The binder covers a surface of loops and short helices, where hydrophobic side chains and exposed backbone lie among charged groups. This surface belongs to a bacterial 4Fe-4S ferredoxin-type domain-containing protein.

Target: MRVGGLEGYVEAATQNGNAYIRPPGAVDEEEFVRRCIRCHKCGENCTNSCIRFVGAEGPAEARGTPYIVPREKACVLCMKCNNNCPSGALQFVDADHPALWEVVHMGTAELDKNICNSYQGYICGVCIRACPIGDLALSADLWEKPLLNPDYCVGCGLCEQSCFHMPQALRIRNRGRA

Starting 70-residue minibinder: MTSEEKIKENPNLTEEEKKLLLIMNKIMGFDKPKESAEERLKRHKKFVKEGIFDSLDLNEFREIIKKLYQ

Structure prediction before any mutation:
Amino acid sequence: MRVGGLEGYVEAATQNGNAYIRPPGAVDEEEFVRRCIRCHKCGENCTNSCIRFVGAEGPAEARGTPYIVPREKACVLCMKCNNNCPSGALQFVDADHPALWEVVHMGTAELDKNICNSYQGYICGVCIRACPIGDLALSADLWEKPLLNPDYCVGCGLCEQSCFHMPQALRIRNRGRA
Amino acid sequence: MTSEEKIKENPNLTEEEKKLLLIMNKIMGFDKPKESAEERLKRHKKFVKEGIFDSLDLNEFREIIKKLYQ
């Protein structure tokens, strides 16, 4: 991914330096923007109404494409978006797949220990218990400190949305970016 | 005393706040025995099919928890 220019500026401005978080089943970003027909069916089908669409403020190649802002509304992994994508920009995921961490790669959670209440001496545990993958992705260390295993994180954002600290101590990052 | 009982008996919570926290307690499983990842995911999928997230406002949940930490 190139940095600088209009593309770098918009990414920094729209997701705090993070690339767009695509709905589950998305192909790689370059192919995604080519395949997506901007039909908005994924937003209409989403059971949690978490899908937003890139507006005029975004880069031209991404305009009209779907993304998620986990802090505002996270993905609940219903798969209605990718089960009904007519262009193949979102590839089918079996909602009943027993190991979604093998087939869903929306991004990876990152933990800011300087913000997290548990790392500041308070008992919490909210994000750990919000994680639908359980201890494989987000487990408890001593004193309910969250311990992230990125190999099992699907990037849904339920941990980020549920964190009551402002700003949130967990943030979903797109694969391949810091 | 279970987390469910603590929520129901808390005098500092409105009935609406109790309803939301009881839903969150069910989702988070504070009163449940330890689960494998496969079991946790299966329970999550069941909640999605039952529509539990349709009535849930996680932003309101955050505000309630912030209030209780004060």

All structures here are modelled, so every binding effect is a prediction, not a measurement. Each variant edits the binder and is compared with the baseline, the best design so far.

Binder Phe30, in a loop, rests on target Arg129, and Phe61, in helix 4, on target Val126. Could Phe30Trp with Phe61Trp weaken the interaction?

Prediction: Yes, probably by a lot. Trp30 keeps its contact, but Trp61 only grazes target Val126 and Ser162. The larger ring may fit poorly there, though neither edit is tested alone.

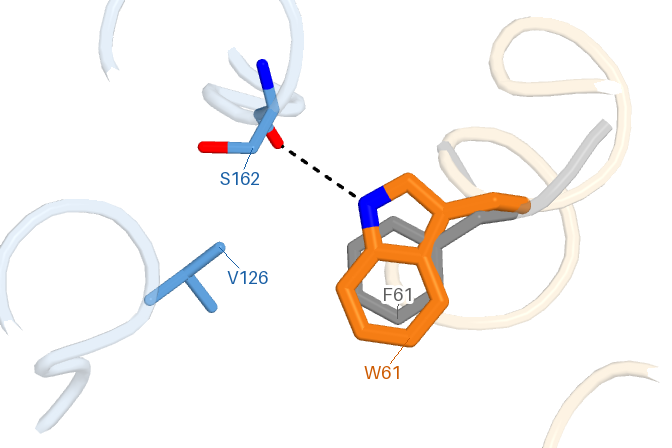
Phe61Trp near target Val126 and Ser162, with the old side chain gray, the new one orange and target residues blue. Throughout, dashed lines are the polar contacts of just the one model drawn; some don't hold up in repeat predictions, and the text doesn't count them.

Asn59, in binder helix 4, brushes target Arg71, Glu72 and Gln161. Should we worry that Asn59Ile might wreck binding?

Prediction: Yes, binding is expected to worsen greatly. Ile59 finds no lasting contact and the binder shifts, suggesting that this polar edge suits an amide better than a branched hydrocarbon.

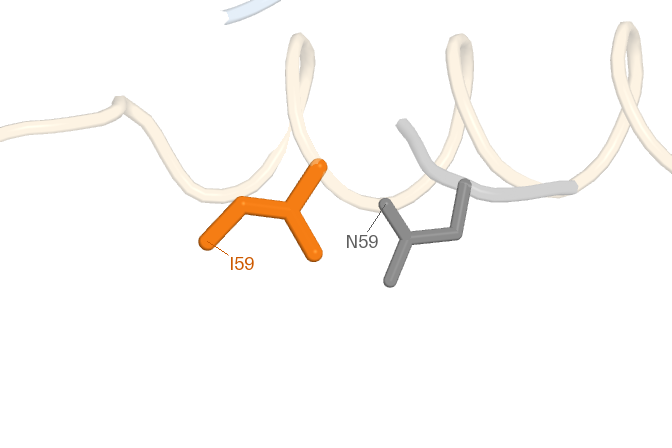
Asn59Ile, with the old binder laid onto the new pose.

We need a binder at least as good as the baseline. Does Asn59Asp at that same edge, with Phe61Tyr over target Val126, clear the bar?

Prediction: No, it falls short. Asp59 holds no steady contact, and Tyr61 leaves Val126 to skim target Ser162. The new charge or the added hydroxyl could be responsible.

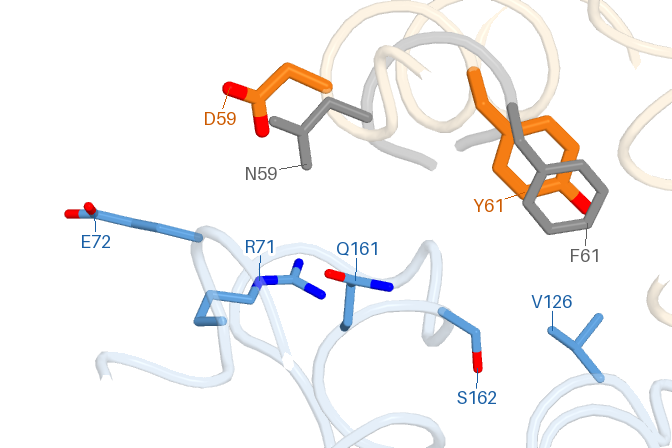
Phe61Tyr and Asn59Asp with target Arg71, Glu72, Val126, Gln161 and Ser162.

Arg40, in binder helix 3, hydrogen-bonds to the backbone of target Arg129 and Cys131 and lies against Pro132. What should we expect from Arg40Phe?

Prediction: Probably much weaker binding. The binder can no longer be placed reliably, plausibly because a phenyl ring cannot donate hydrogen bonds to backbone carbonyls.

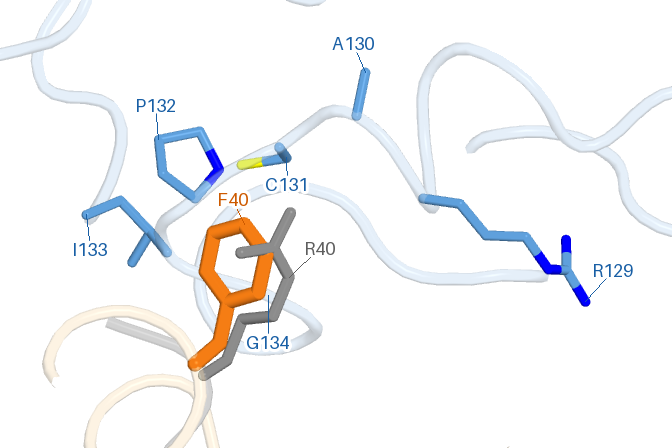
Arg40Phe laid onto the earlier pose, near target Arg129, Cys131 and Pro132.

Binder loop residue Lys34 forms a salt bridge with target Asp135. True or false: Lys34Leu binds less well than the baseline?

Prediction: False; modelled binding is about the same. Leu34 leans on target Arg129, which also gains a hydrogen bond from the binder's Gly29 backbone, perhaps offsetting the lost bridge. The edit is not kept.

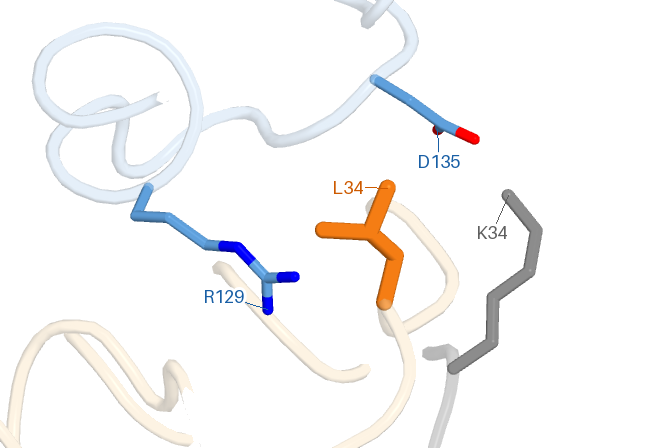
Lys34Leu with target Arg129 and Asp135.

Beside the binder's backbone-gripping Arg40, Leu41 touches target Leu100. Could Arg40Asp with Leu41Met weaken the interaction?

Prediction: Yes, it likely weakens sharply. No convincing binding arrangement emerges. Aspartate is short and cannot replace arginine's hydrogen-bond donors, although Met41 may share the blame.

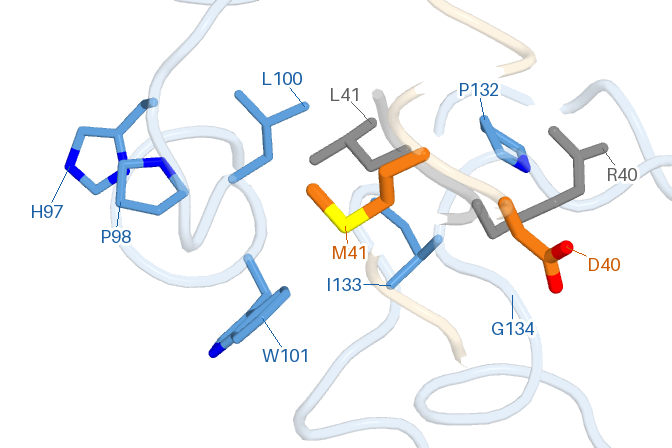
Leu41Met and Arg40Asp near target Leu100, Trp101 and Pro132.

Met28, in binder helix 2, covers target Val126, Arg129 and Ala130, while binder Phe30 also meets Arg129. Is Met28Ser with Phe30Tyr cause for worry?

Prediction: No, it seems to leave binding alone. Both new residues touch Arg129, and binder Met24 takes up Ala130, possibly compensating for the smaller serine. The baseline stays.

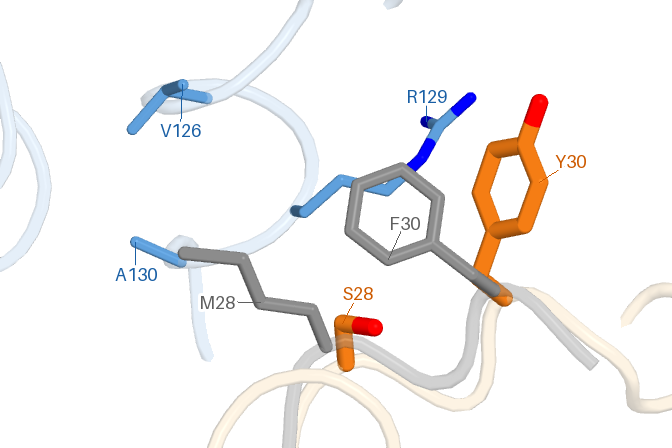
Met28Ser and Phe30Tyr with target Val126, Arg129 and Ala130.

Binder Leu41 meets target Leu100, and binder loop residue Phe53 meets target Val76. Does Leu41Trp with Phe53Leu at least match the baseline?

Prediction: No, it falls far short. The complex is too uncertain to reveal new contacts. Crowding at position 41 and reduced packing at 53 are both plausible causes.

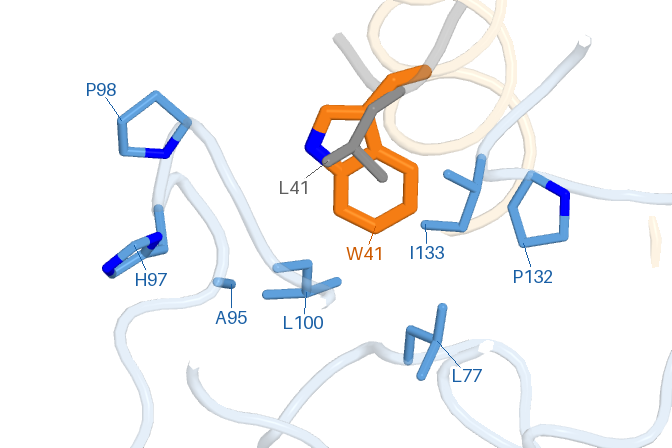
Leu41Trp near target Leu100, Pro132 and Ile133.

Binder Met28 spans target Val126, Arg129 and Ala130, and binder Lys34 pairs with target Asp135. What is the expected outcome of Met28Ala with Lys34Arg?

Prediction: Probably greatly diminished binding. Arg34 keeps the bridge, Ala28 touches only Arg129, and binder Lys49 loses its bridge to target Asp96. Since both positions tolerate other edits, the local contacts do not explain so large a drop.

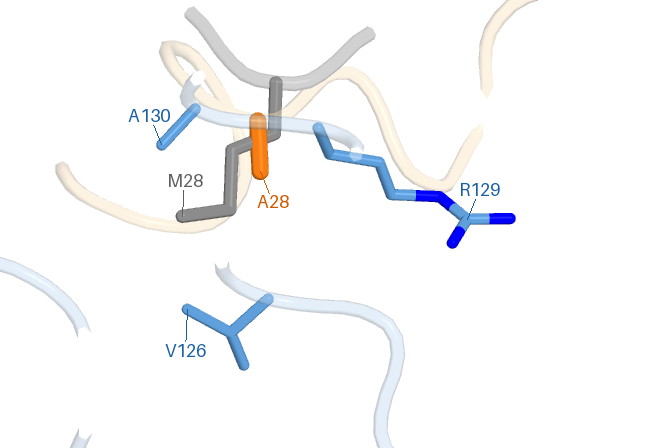
Met28Ala with target Val126, Arg129 and Ala130.

Leu58, in binder helix 4, sits against target Gln161. True or false: Leu58Tyr binds less well than the baseline?

Prediction: False; it is computed to bind better. Tyr58 reaches both Gln161 and target Ser162, so a broad ring with a polar tip seems to suit this polar patch. This variant becomes the baseline.

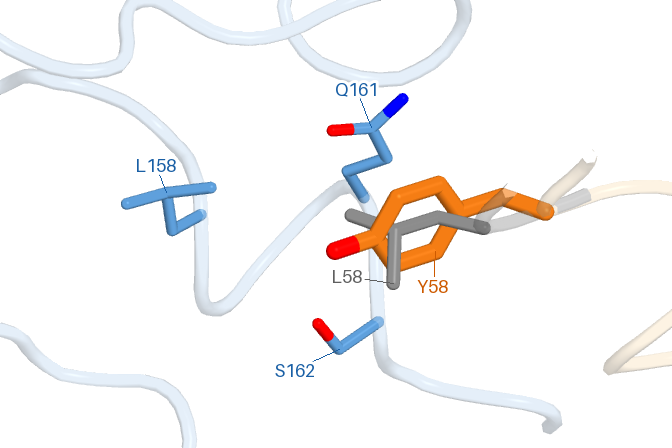
Leu58Tyr with target Leu158, Gln161 and Ser162.

Lys45, in binder helix 3, hydrogen-bonds to the backbone of target Ala95 and His97. Could Lys45Arg weaken the interaction?

Prediction: Unlikely; it should stay similar. Arg45 preserves those bonds and adds contact with target Asp96, apparently doing much the same job as lysine. The baseline is unchanged.

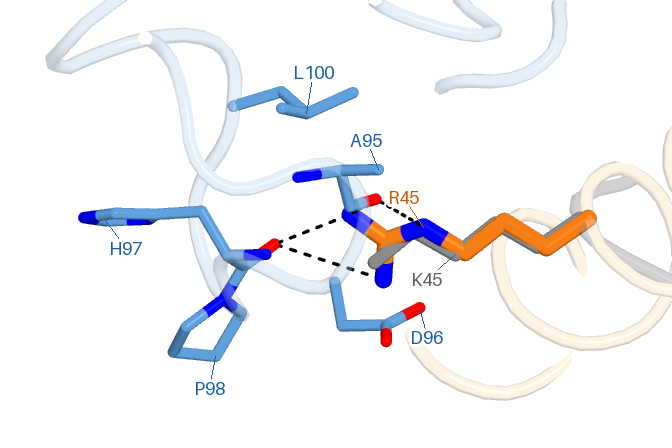
Lys45Arg near target Ala95, Asp96 and His97.

The binder's Phe53 lays its ring on target Val76. Should we fear for binding with Phe53Thr?

Prediction: Yes, it is predicted to worsen severely. Thr53 still touches Val76, but binder Tyr58 trades target Gln161 for Val126 and Ala130. The bulky ring may be what holds the neighboring interface in position.

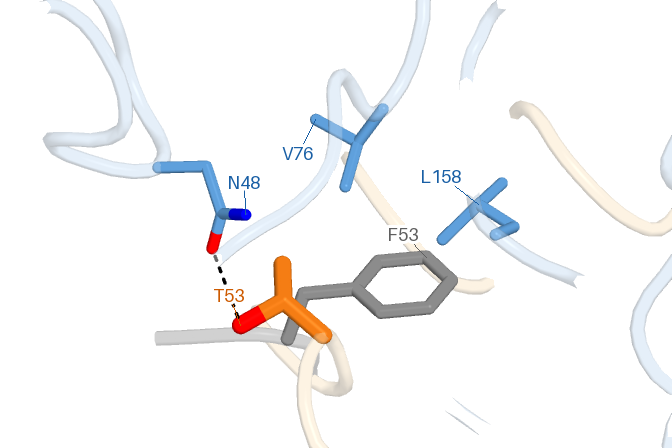
Phe53Thr with target Asn48, Val76 and Leu158.

His44, in binder helix 3, nestles against target Val76 and Pro132 and hydrogen-bonds to the Val76 backbone. Does His44Gln measure up to the baseline?

Prediction: No, it misses by a wide margin. The binder's placement becomes uncertain. Glutamine can hydrogen-bond too, so histidine's ring shape probably matters.

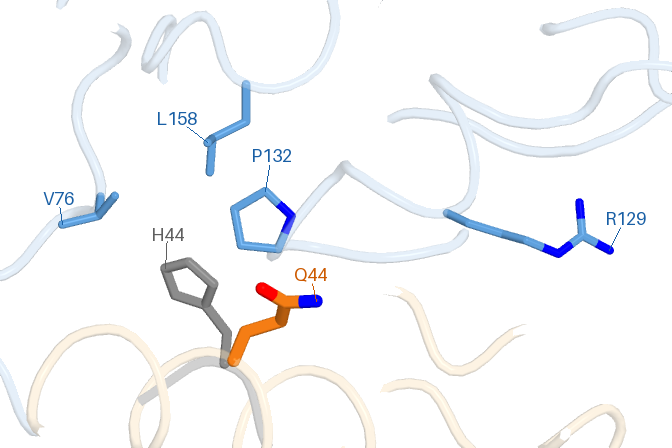
His44Gln laid onto the earlier pose, near target Val76 and Pro132.

With binder His44 bonded to target Val76, and binder Met28 against target Val126 and Arg129, what should Met28Leu with His44Tyr do?

Prediction: Probably reduce binding greatly. Leu28 keeps methionine's contacts and adds target Ala130, while Tyr44 leaves Val76 and bonds to the backbone of Arg129 and Ala130. Tyrosine may be too long for histidine's niche, though the paired edits leave the cause open.

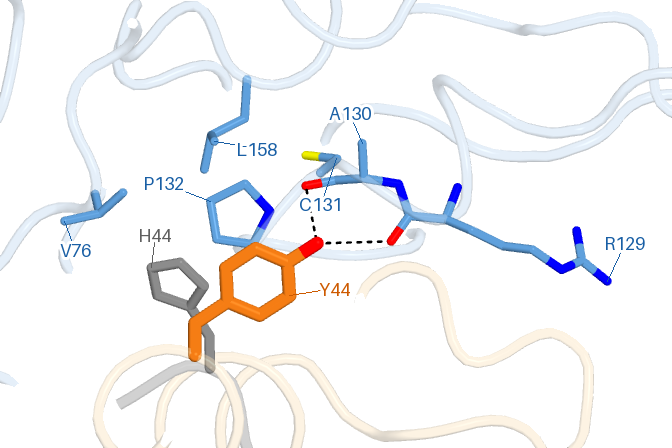
His44Tyr near target Val76, Arg129, Ala130 and Pro132.

Ser3, in binder helix 1, has no lasting target contact, while Lys45 bonds to target Ala95 and His97. True or false: Ser3Tyr with Lys45Arg binds less well than the baseline?

Prediction: False; modelled binding improves. Arg45 keeps those bonds and again touches target Asp96, while Tyr3 finds no steady partner. Lys45Arg alone changes little, which points to Tyr3 or the combination, for reasons the contacts leave unclear. Both edits carry forward.

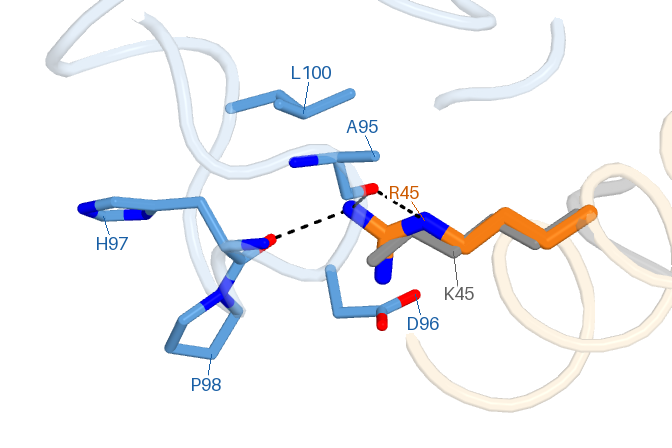
Lys45Arg with target Ala95, Asp96, His97 and Leu100.

Binder loop residue Asp54 hydrogen-bonds with target Asn48, Ser49 and Lys73 and forms a salt bridge with that lysine. Binder Arg40 still grips the target backbone. Could Arg40Asp with Asp54Met weaken the interaction?

Prediction: Yes, very substantially. No dependable complex emerges, as with every replacement of Arg40. Losing either polar network could account for this.

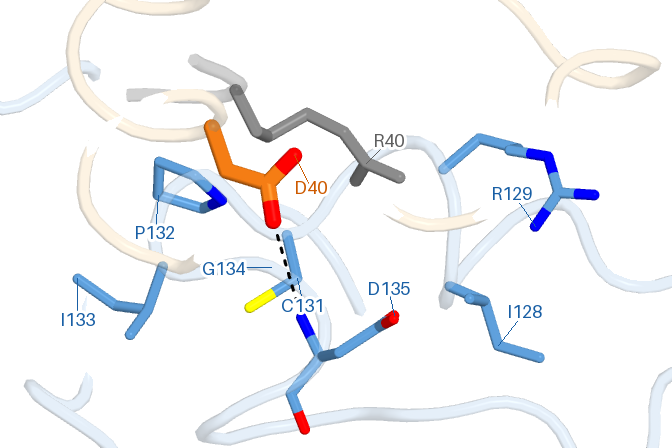
Arg40Asp near target Arg129, Cys131, Pro132 and Gly134.

Lys26, in binder helix 2, lacks a steady target partner, and Ile65, in helix 4, touches target Phe164. Should Lys26Glu with Ile65Thr worry us?

Prediction: No, it should enhance binding. Glu26 stays unengaged and Thr65 retains Phe164, while binder Phe61 and Arg62 gain target Ser162 and binder Tyr69 gains target Cys124. Smaller threonine may let the helix settle closer, though the charge reversal could contribute. Both edits join the baseline.

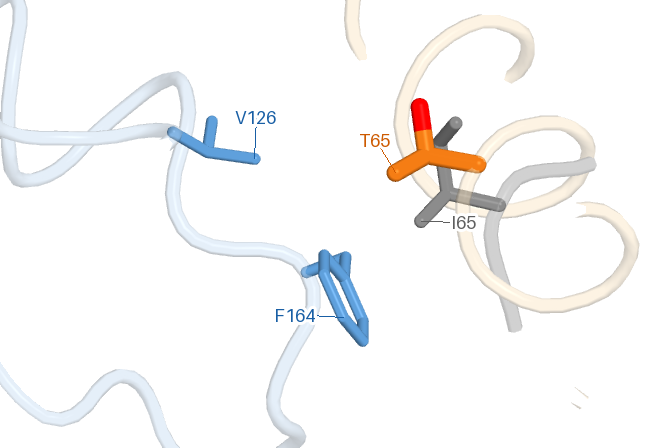
Ile65Thr with target Val126 and Phe164.

Binder Arg45 bonds to target Ala95 and His97 and rests on Asp96. Does Arg45Leu clear the bar set by this baseline?

Prediction: Yes, it roughly matches it. Leu45 merely brushes target Leu77 and Ala95, suggesting that those hydrogen bonds add little net benefit. Arg45 stays.

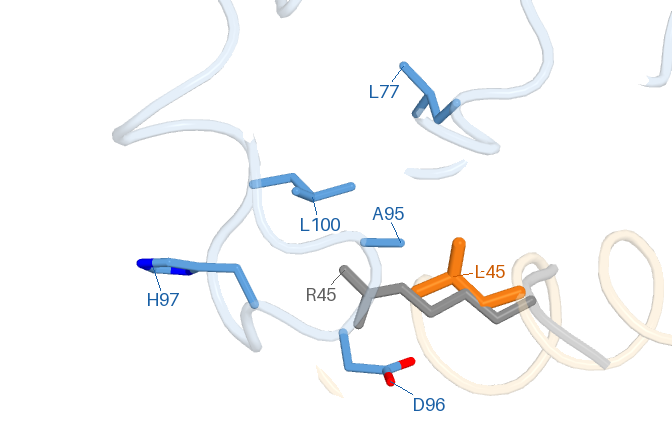
Arg45Leu near target Leu77, Ala95, Asp96 and His97.

The best design overall carries Ser3Tyr, Lys26Glu, Lys45Arg, Leu58Tyr and Ile65Thr, and is predicted to bind far better than the start.

Final sequence: MTYEEKIKENPNLTEEEKKLLLIMNEIMGFDKPKESAEERLKRHRKFVKEGIFDSLDYNEFREITKKLYQ

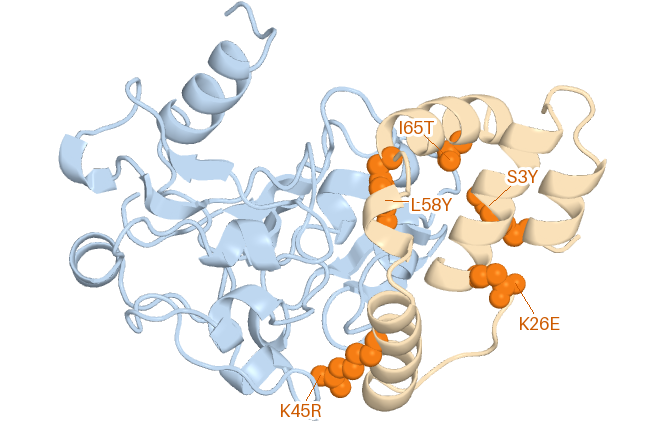
The final complex, with the target pale blue, the binder pale orange and side chains changed from the start as orange spheres.

What, then, does this target want? The predictions favor a binder whose helix 3 engages exposed backbone, with Arg40 reaching target Arg129 and Cys131, and His44 reaching target Val76. They also favor phenylalanine at binder position 53 over Val76, and tyrosine at 58 across target Gln161 and Ser162. Paired edits lend more tentative support to binder Asp54 beside target Lys73, Phe61 on target Val126 and a small Thr65 on target Phe164.

Binder position 45 is permissive, while 28 and 34 tolerate some changes but not all. The predictions argue against replacing Arg40 or His44, shrinking Phe53 or putting isoleucine at 59, and, less certainly, against enlarging the side chains at 41 and 61.